# Side-chain changes in a minibinder against isoprenyl transferase

The target is isoprenyl transferase from Coprothermobacter.

Target sequence: MAGPNHIGFIVDGNRRWAKEHGLPTFQGHEVGFNKVLLVTDCLLNTDVKQVTYYLFSTENWKRTQEEVSYLMNLGVRMVEAILEPWAKKNIRVRHIGEKDGLPLSVQKAVQRMEERTKSNTGLLVNLAINYGGKLEIVQAVNALLQQKEGLHQISEKDIDEHLYNPDSNPVDVIVRTSGEQRISNFLLWQSAYAELIFLSKYWPDIEESDVHYVLEEFNRRQRRFGA

Starting binder sequence: MSAMEIAKDDLRFAFNKALGLGEPRGNYSPEREALYDKLIDMFFSGNSILSPEEYEERLAKLSPEEQEIIRKYAEFMDKMMDDDN

Modelled complex:
């Protein structure tokens, strides 16, 4: 049984988790980041080849300058925490999302991480930052319009090739924490045939056993379709 | 200004606003600025991605005034952040 090649995580519930623990919301985001590290390390010991984390949507950049400053600070700290450890683990890191509108420090940080890991051949990690699935499709179409003169019909392959990361298509399973049962503009193009697994626990409560549950549940669903 | 200096200046301004104070950006008393810089260094600088235990431990070492700044900032940020994921 092959298991999923590509898992997408909608990492939800950080704020609610923090409230339940009497902690500020930014502590929920910081614990949630440590769970990204835990899940990524767990996946290195599996046959999964690609993971995508929905970290920040396009809506987050409508916040005040003070909110942007917090997110900018966390993003830079995040890169410092993972750059060398992930590079040494043969992880290849890609940013997906709009670079325009990111704080310059975050832009530089993700660019440095992409460059440092570009020759790596192990687990591919996509960081969805300033990401929206509808916008991803729109930018793919706009890129095609700029490349080609005159009348042009667009194929599925044309869109595939112009995603932020063409290697992200397809996603085999999307996992969402905190009990919500929707995909919230995540990997819209890539998810046409994805399994959807909704977990009731908050992202900061995720453990290695939840990763193994996702892999086993995916395989269970594939056996049913094959029967 | 470097990206790090901009981020630090923005955090000082956010702390000041969270306390309900009206000083213009960069126009704080030396004592207030030193308090802000101490808190930034403890919670929002370097590789400071804190567990809840580490967060609470550092908070407990602060004076009541310093703790209040962090708590007001947390309240301010909680009002401004939506969980869109």
């Amino acid at each position: 049984m092959a298991g999923p090649n590509h898992i997408g995580f909608i990492v939800d519930g950080n704020r609610r988790w923090a409230k339940e623990h009497g902690l500020p919301t930014f502590q929920g985001h910081e614990v949630g980041f440590n769970k990204v590290l835990l899940v990524t390390d767990c996946l290195l010991n599996t046959d999964v080849k690609q993971v995508t984390y929905y970290l920040f949507s396009t809506e987050n950049w409508k916040r005040t300058q003070e909110e942007v400053s917090y997110l900018m600070n966390l993003g830079v700290r995040m890169v410092e925490a993972i750059l060398e450890p992930w590079a040494k683990k043969n992880i290849r890191v890609r940013h997906i999302g709009e670079k325009d509108g990111l704080p310059l420090s975050v832009q530089k940080a993700v660019q440095r991480m992409e460059e440092r890991t570009k020759s790596n051949t192990g687990l591919l990690v996509n960081l969805a930052i300033n990401y929206g699935g509808k916008l991803e499709i729109v930018q793919a179409v706009n890129a095609l319009l700029q490349q080609k003169e005159g009348l042009h019909q667009i194929s599925e392959k044309d869109i595939d090739e112009h995603l932020y990361n063409p290697d992200s298509n397809p996603v085999d399973v999307i996992v969402r924490t905190s009990g919500e049962q929707r995909i919230s503009n995540f990997l819209l193009w890539q998810s046409a045939y994805a399994e959807l697994i909704f977990l009731s626990k908050y992202w900061p409560d995720i453990e290695e056993s939840d990763v193994h549950y996702v892999l086993e549940e995916f395989n269970r669903r594939q056996r049913r379709f094959g029967a | 200004m470097s990206a790090m200096e901009i981020a630090k200046d923005d955090l000082r301004f956010a702390f000041n606003k969270a306390l309900g104070l009206g000083e213009p950006r960069g126009n704080y008393s030396p004592e207030r600025e030193a308090l802000y810089d101490k808190l930034i260094d403890m919670f929002f600088s370097g590789n400071s991605i804190l567990s809840p235990e580490e967060y609470e431990e550092r908070l407990a070492k602060l004076s009541p005034e310093e703790q209040e700044i962090i708590r007001k900032y947390a309240e301010f940020m909680d009002k401004m952040m939506d969980d869109d994921n």

Every structure and binding outcome described here is computed, and none has been measured.

## Design 1: M80L

Changing M80 to leucine in the binder's fourth helix leaves computed binding about level. The methionine lies against the target's E67, and its backbone hydrogen-bonds to the target's R63. Leucine, shorter and branched, rests against the target's T64 and E66 instead. Elsewhere, binder F44 picks up target R77, while binder D78 loses a backbone hydrogen bond to target R15. These exchanges seem to cancel, and the starting design remains the current lead.

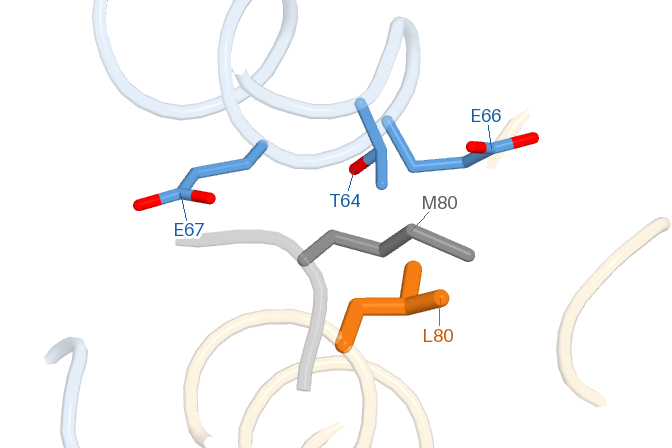
M80L with target residues T64, E66 and E67, showing the old side chain in gray, the new one in orange and the target's residues in blue. Only one of the repeated predictions is pictured each time, with dashes for its possible hydrogen bonds; the description keeps to bonds found in a majority of the models.

## Design 2: L11Y

L11Y, in the first helix, brings a large predicted gain. Leucine only grazes the target's N73, whereas tyrosine settles against the target's Y70. An aromatic ring offers more reach and a broad face, which probably suits this aromatic neighbor.

The whole binder also shifts. Its D10 trades a hydrogen bond to target Q65 for one to N73, its M80 engages T64 and E66, and its A3 and K17 lose their contacts with S105 and E66, respectively. The gain may therefore reflect the new seating as well as the ring itself. This design becomes the current lead.

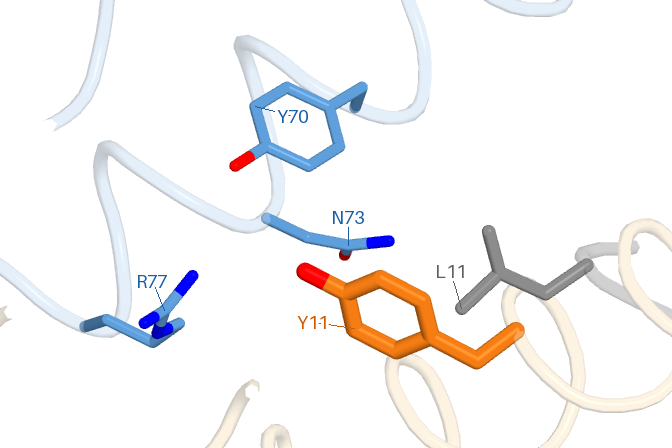
L11Y with target residues Y70, N73 and R77.

## Design 3: S48W

With S48W, in the loop after the second helix, computed binding hardly moves. Serine makes only glancing contact with the target's R77, and the much larger tryptophan does no more, although binder Y55 adds a contact with target P24. Extra hydrophobic surface presumably helps only where the target can cover it. The change is not kept.

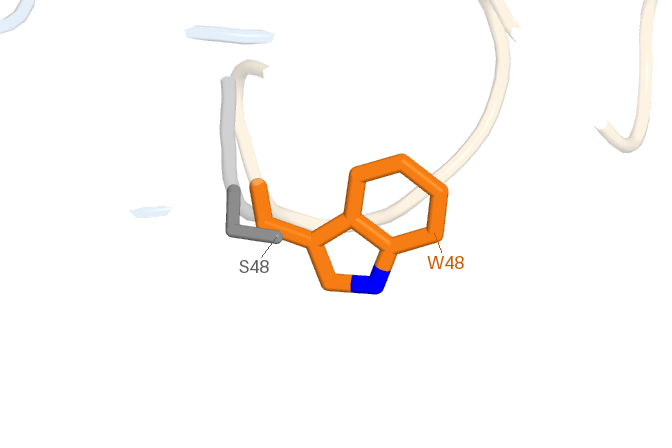
S48W, with no target residue close enough to be drawn.

## Design 4: A7Y

Computed binding goes down when A7, in the first helix, becomes tyrosine. Alanine sits against the target's N73. Tyrosine keeps that contact, reaches the target's M72 and hydrogen-bonds to its S105, while the backbone of binder L50 gains hydrogen bonds to target Q27 and E30. These additions do not explain the loss, though a long, rigid ring may be awkward to accommodate so close to the target's helix. The current lead keeps A7.

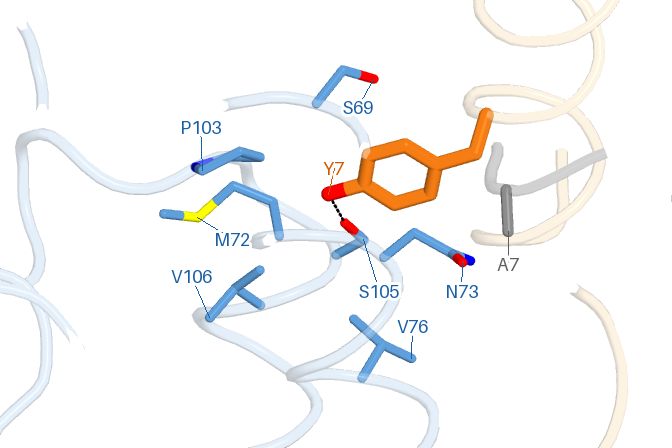
A7Y with target residues S69, M72, N73, V76, P103, S105 and V106.

## Design 5: A74M

A74M, in the fourth helix, produces a large predicted loss. The alanine methyl group fits against P24, in a loop of the target. With methionine there, the binder can no longer be placed reliably, so its new contacts are unknown. A likely reading is that the two surfaces approach too closely for a long side chain. Alanine stays.

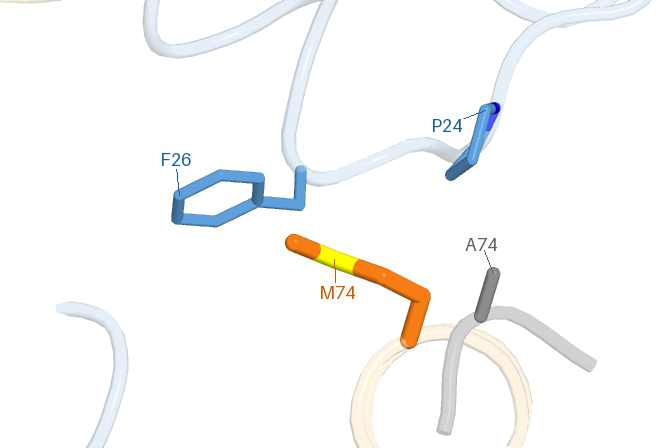
A74M with target residues P24 and F26.

## Design 6: Y55K

Replacing Y55 with lysine in the third helix sends computed binding sharply down. Tyrosine lies across the target's F26 and Q27. Lysine retains Q27 and forms a salt bridge with the target's E30, but gives up F26. Surface salt bridges compete with water and often yield little, so this one probably cannot repay the lost aromatic contact. The current lead is unchanged.

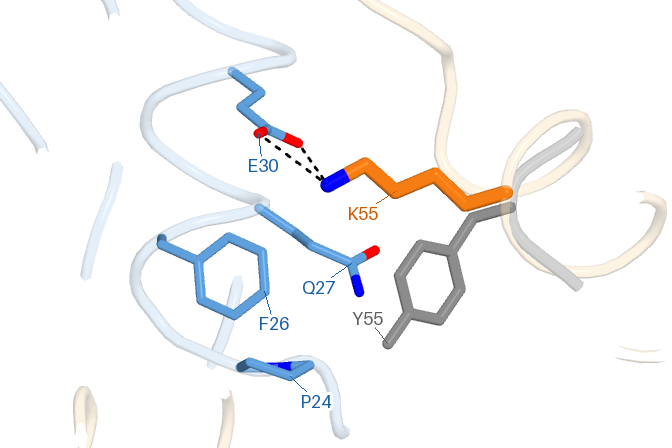
Y55K with target residues P24, F26, Q27 and E30.

## Design 7: A3L

The change A3L, near the start of the first helix, gives a predicted loss. Alanine just brushes the target's V76 and S105, while leucine presses against both and reaches K108. Binder residues Y11, I49 and L50 gain contacts too, but distant M81 loses its hold on target F26. That could be the cost, although the contacts leave the cause uncertain. Leucine is not carried forward.

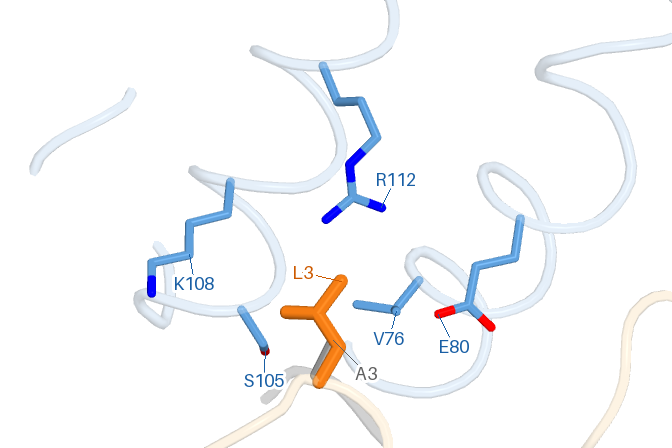
A3L with target residues V76, E80, S105, K108 and R112.

## Design 8: D82S

D82S, in the binder's C-terminal tail, yields neither a predicted gain nor a loss. In the current lead, the aspartate has only a marginal contact with the target's K19, and serine has no lasting partner. Elsewhere, binder M1, A3 and Y11 add contacts, while binder N47 leaves target A81. The negative charge at position 82 appears to contribute little, and the current lead stands.

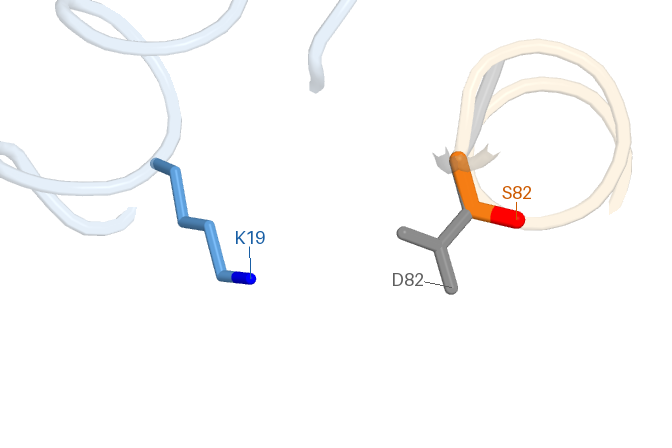
D82S with target residue K19.

## Design 9: Y11D

Computed binding falls steeply with Y11D, in the first helix. Tyrosine supplies the contact with the target's Y70, and the aspartate variant has no dependable bound arrangement. Aspartate is short, charged and costly to remove from water, making it a poor substitute against a ring. The order of tyrosine, then leucine, then aspartate suggests that this position rewards a large, mostly nonpolar surface. Y11 is retained.

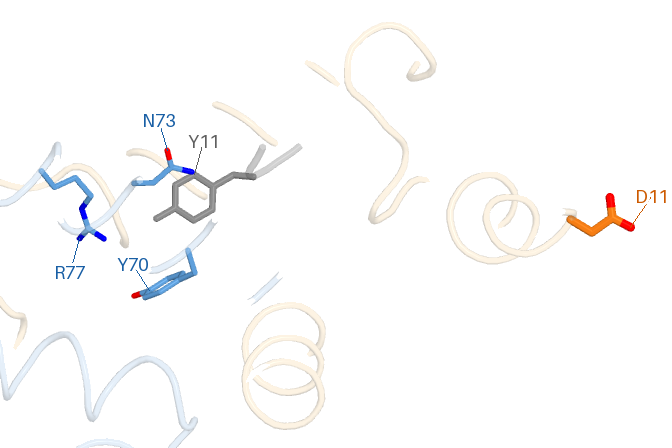
Y11D, laid onto the earlier design's pose, with target residues Y70, N73 and R77.

## Design 10: I6V

Trimming I6 to valine in the first helix makes little difference to computed binding. Isoleucine touches the target's S105, whereas valine loses that contact and merely skims the target's N73. The backbones of binder S48 and L50 gain hydrogen bonds to target R77 and Q27, and binder Y55 meets target P24. The S105 contact seems dispensable or easily offset. The current lead keeps isoleucine.

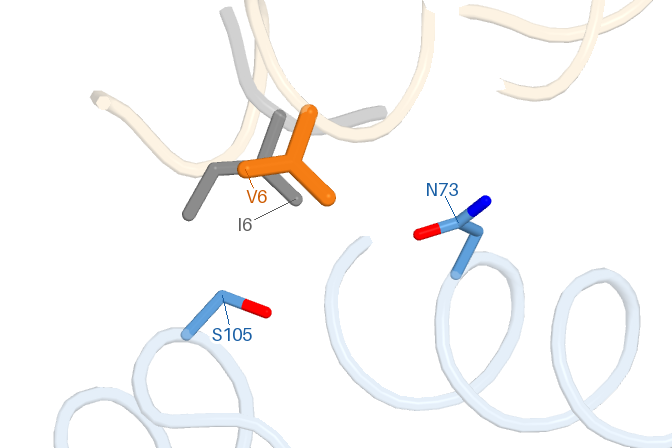
I6V with target residues N73 and S105.

## Design 11: F44M

A large predicted loss follows F44M, in the second helix. Phenylalanine nestles against the target's F26 and Y70, and its backbone hydrogen-bonds to the target's R77. Methionine preserves the hydrogen bond but loses both aromatic partners. Hydrophobicity alone appears insufficient, perhaps because a narrow, flexible chain cannot span the two rings as a flat phenyl group does. F44 stays.

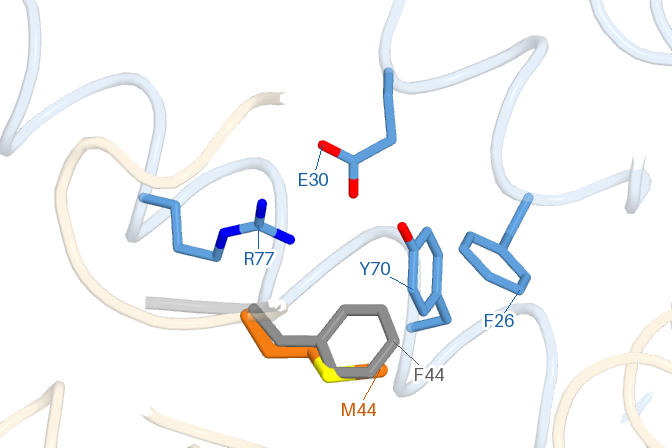
F44M with target residues F26, E30, Y70 and R77.

## Design 12: A74Q

When A74 in the fourth helix becomes glutamine, computed binding goes far down. Alanine's contact with the target's P24 gives way to a complex too uncertain to interpret. Polar glutamine and nonpolar methionine are similar in length and fare alike, which points to size as the shared problem. The current lead again keeps alanine.

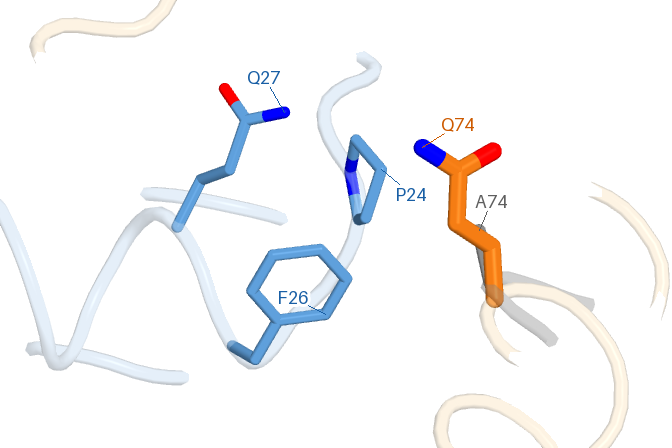
A74Q with target residues P24, F26 and Q27.

## Design 13: Y73F

Y73F removes a hydroxyl group from the fourth helix, and the predicted loss is large. Both rings contact the target's F26. Binder Y11 gains target N73 and binder N47 loses target A81, but the same happens with D82S at no evident cost. The contacts thus do not account for the result. The hydroxyl may help organize the binder or its polar surroundings, though this is conjecture. The change is dropped.

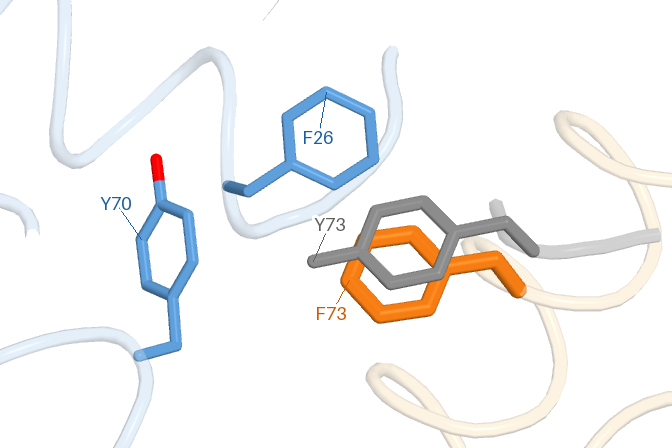
Y73F with target residues F26 and Y70.

## Design 14: D78M

With D78M, in the fourth helix, computed binding drops heavily. Aspartate hydrogen-bonds to both the backbone and the side chain of the target's T25. Methionine has no comparable acceptor, and no trustworthy binding pose emerges. The carboxylate probably acts as an anchor, satisfying polar groups that the interface would otherwise cover without a partner. D78 remains.

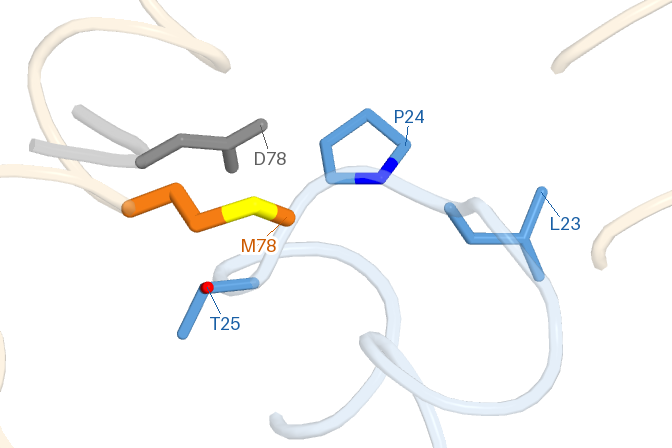
D78M with target residues L23, P24 and T25.

## Design 15: Y73N

Asparagine in place of Y73, in the fourth helix, gives a large predicted loss. Tyrosine leans on the target's F26, while the asparagine variant cannot be positioned with any certainty. Phenylalanine offers a ring without a polar group, and asparagine a polar group without a ring. Since neither substitutes, the site seems to need tyrosine's combination, which the current lead retains.

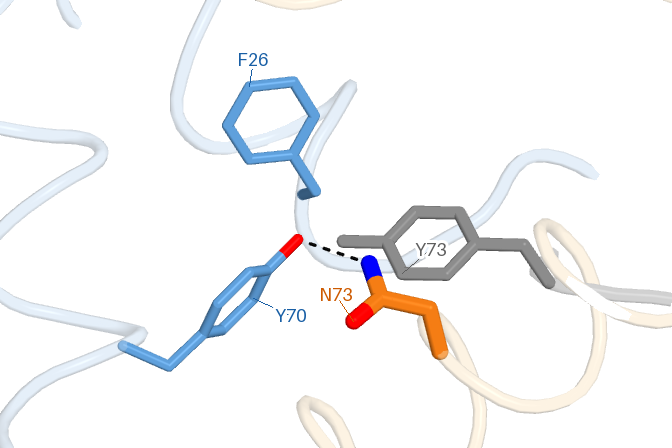
Y73N with target residues F26 and Y70.

## Design 16: A7V

Computed binding goes up with A7V, in the first helix. Alanine reaches only the target's N73, while valine also meets V76 and R77 along the same target helix. At the binder's N-terminus, the M1 backbone gains a hydrogen bond to target K108, and A3 and M4 pick up target S105 and R77. Binder N47 loses target A81. Compact, branched valine plausibly fills a shallow space that alanine underfills and tyrosine overruns. This design becomes the current lead.

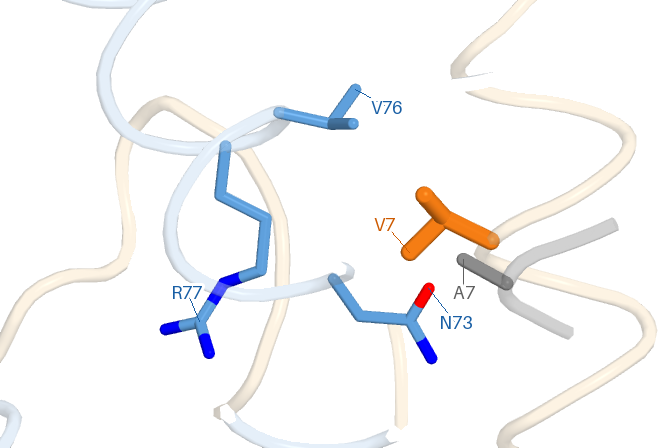
A7V with target residues N73, V76 and R77.

## The final design

The best design overall is design 16, which carries L11Y and A7V. Its computed binding is far above that of the starting binder, and its interface is predicted with confidence.

Final binder sequence: MSAMEIVKDDYRFAFNKALGLGEPRGNYSPEREALYDKLIDMFFSGNSILSPEEYEERLAKLSPEEQEIIRKYAEFMDKMMDDDN

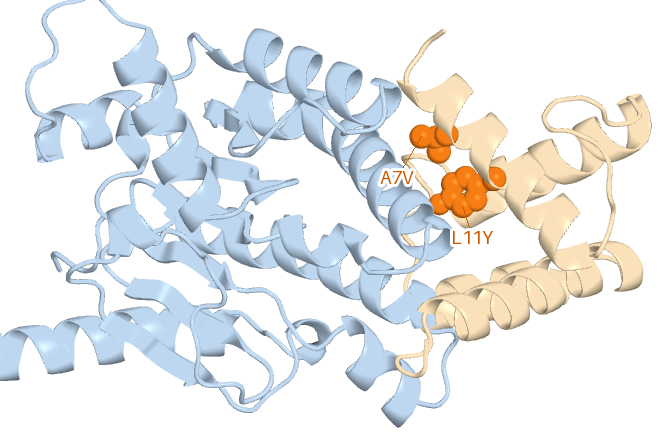
The whole final complex, with the target in pale blue, the binder in pale orange and the side chains that differ from the start as orange spheres.

## What this target wants from a binder

The predictions favor aromatic side chains around the target's F26 and Y70. Binder F44 bridges the two, Y11 contacts Y70, and Y55 and Y73 flank F26. Every nonaromatic replacement tried for these residues brings a large predicted loss, and position 73 appears to need its hydroxyl as well.

Beside this cluster, the predictions favor a small residue at binder position 74, against target P24, and a hydrogen-bond acceptor such as aspartate at 78, facing target T25. In the first helix, they favor valine at 7, against target N73, V76 and R77, and alanine over leucine at 3. Binder positions 6, 48, 80 and 82 tolerate the changes tried. Binder I49 and M81 also make broad contact in the model, but their preferences are untested.

The changes to avoid, by these predictions, are lengthening the side chain at 74, adding much bulk at 3 or 7, replacing the polar anchor at 78 with a hydrophobic chain, and trading an aromatic contact for a surface salt bridge.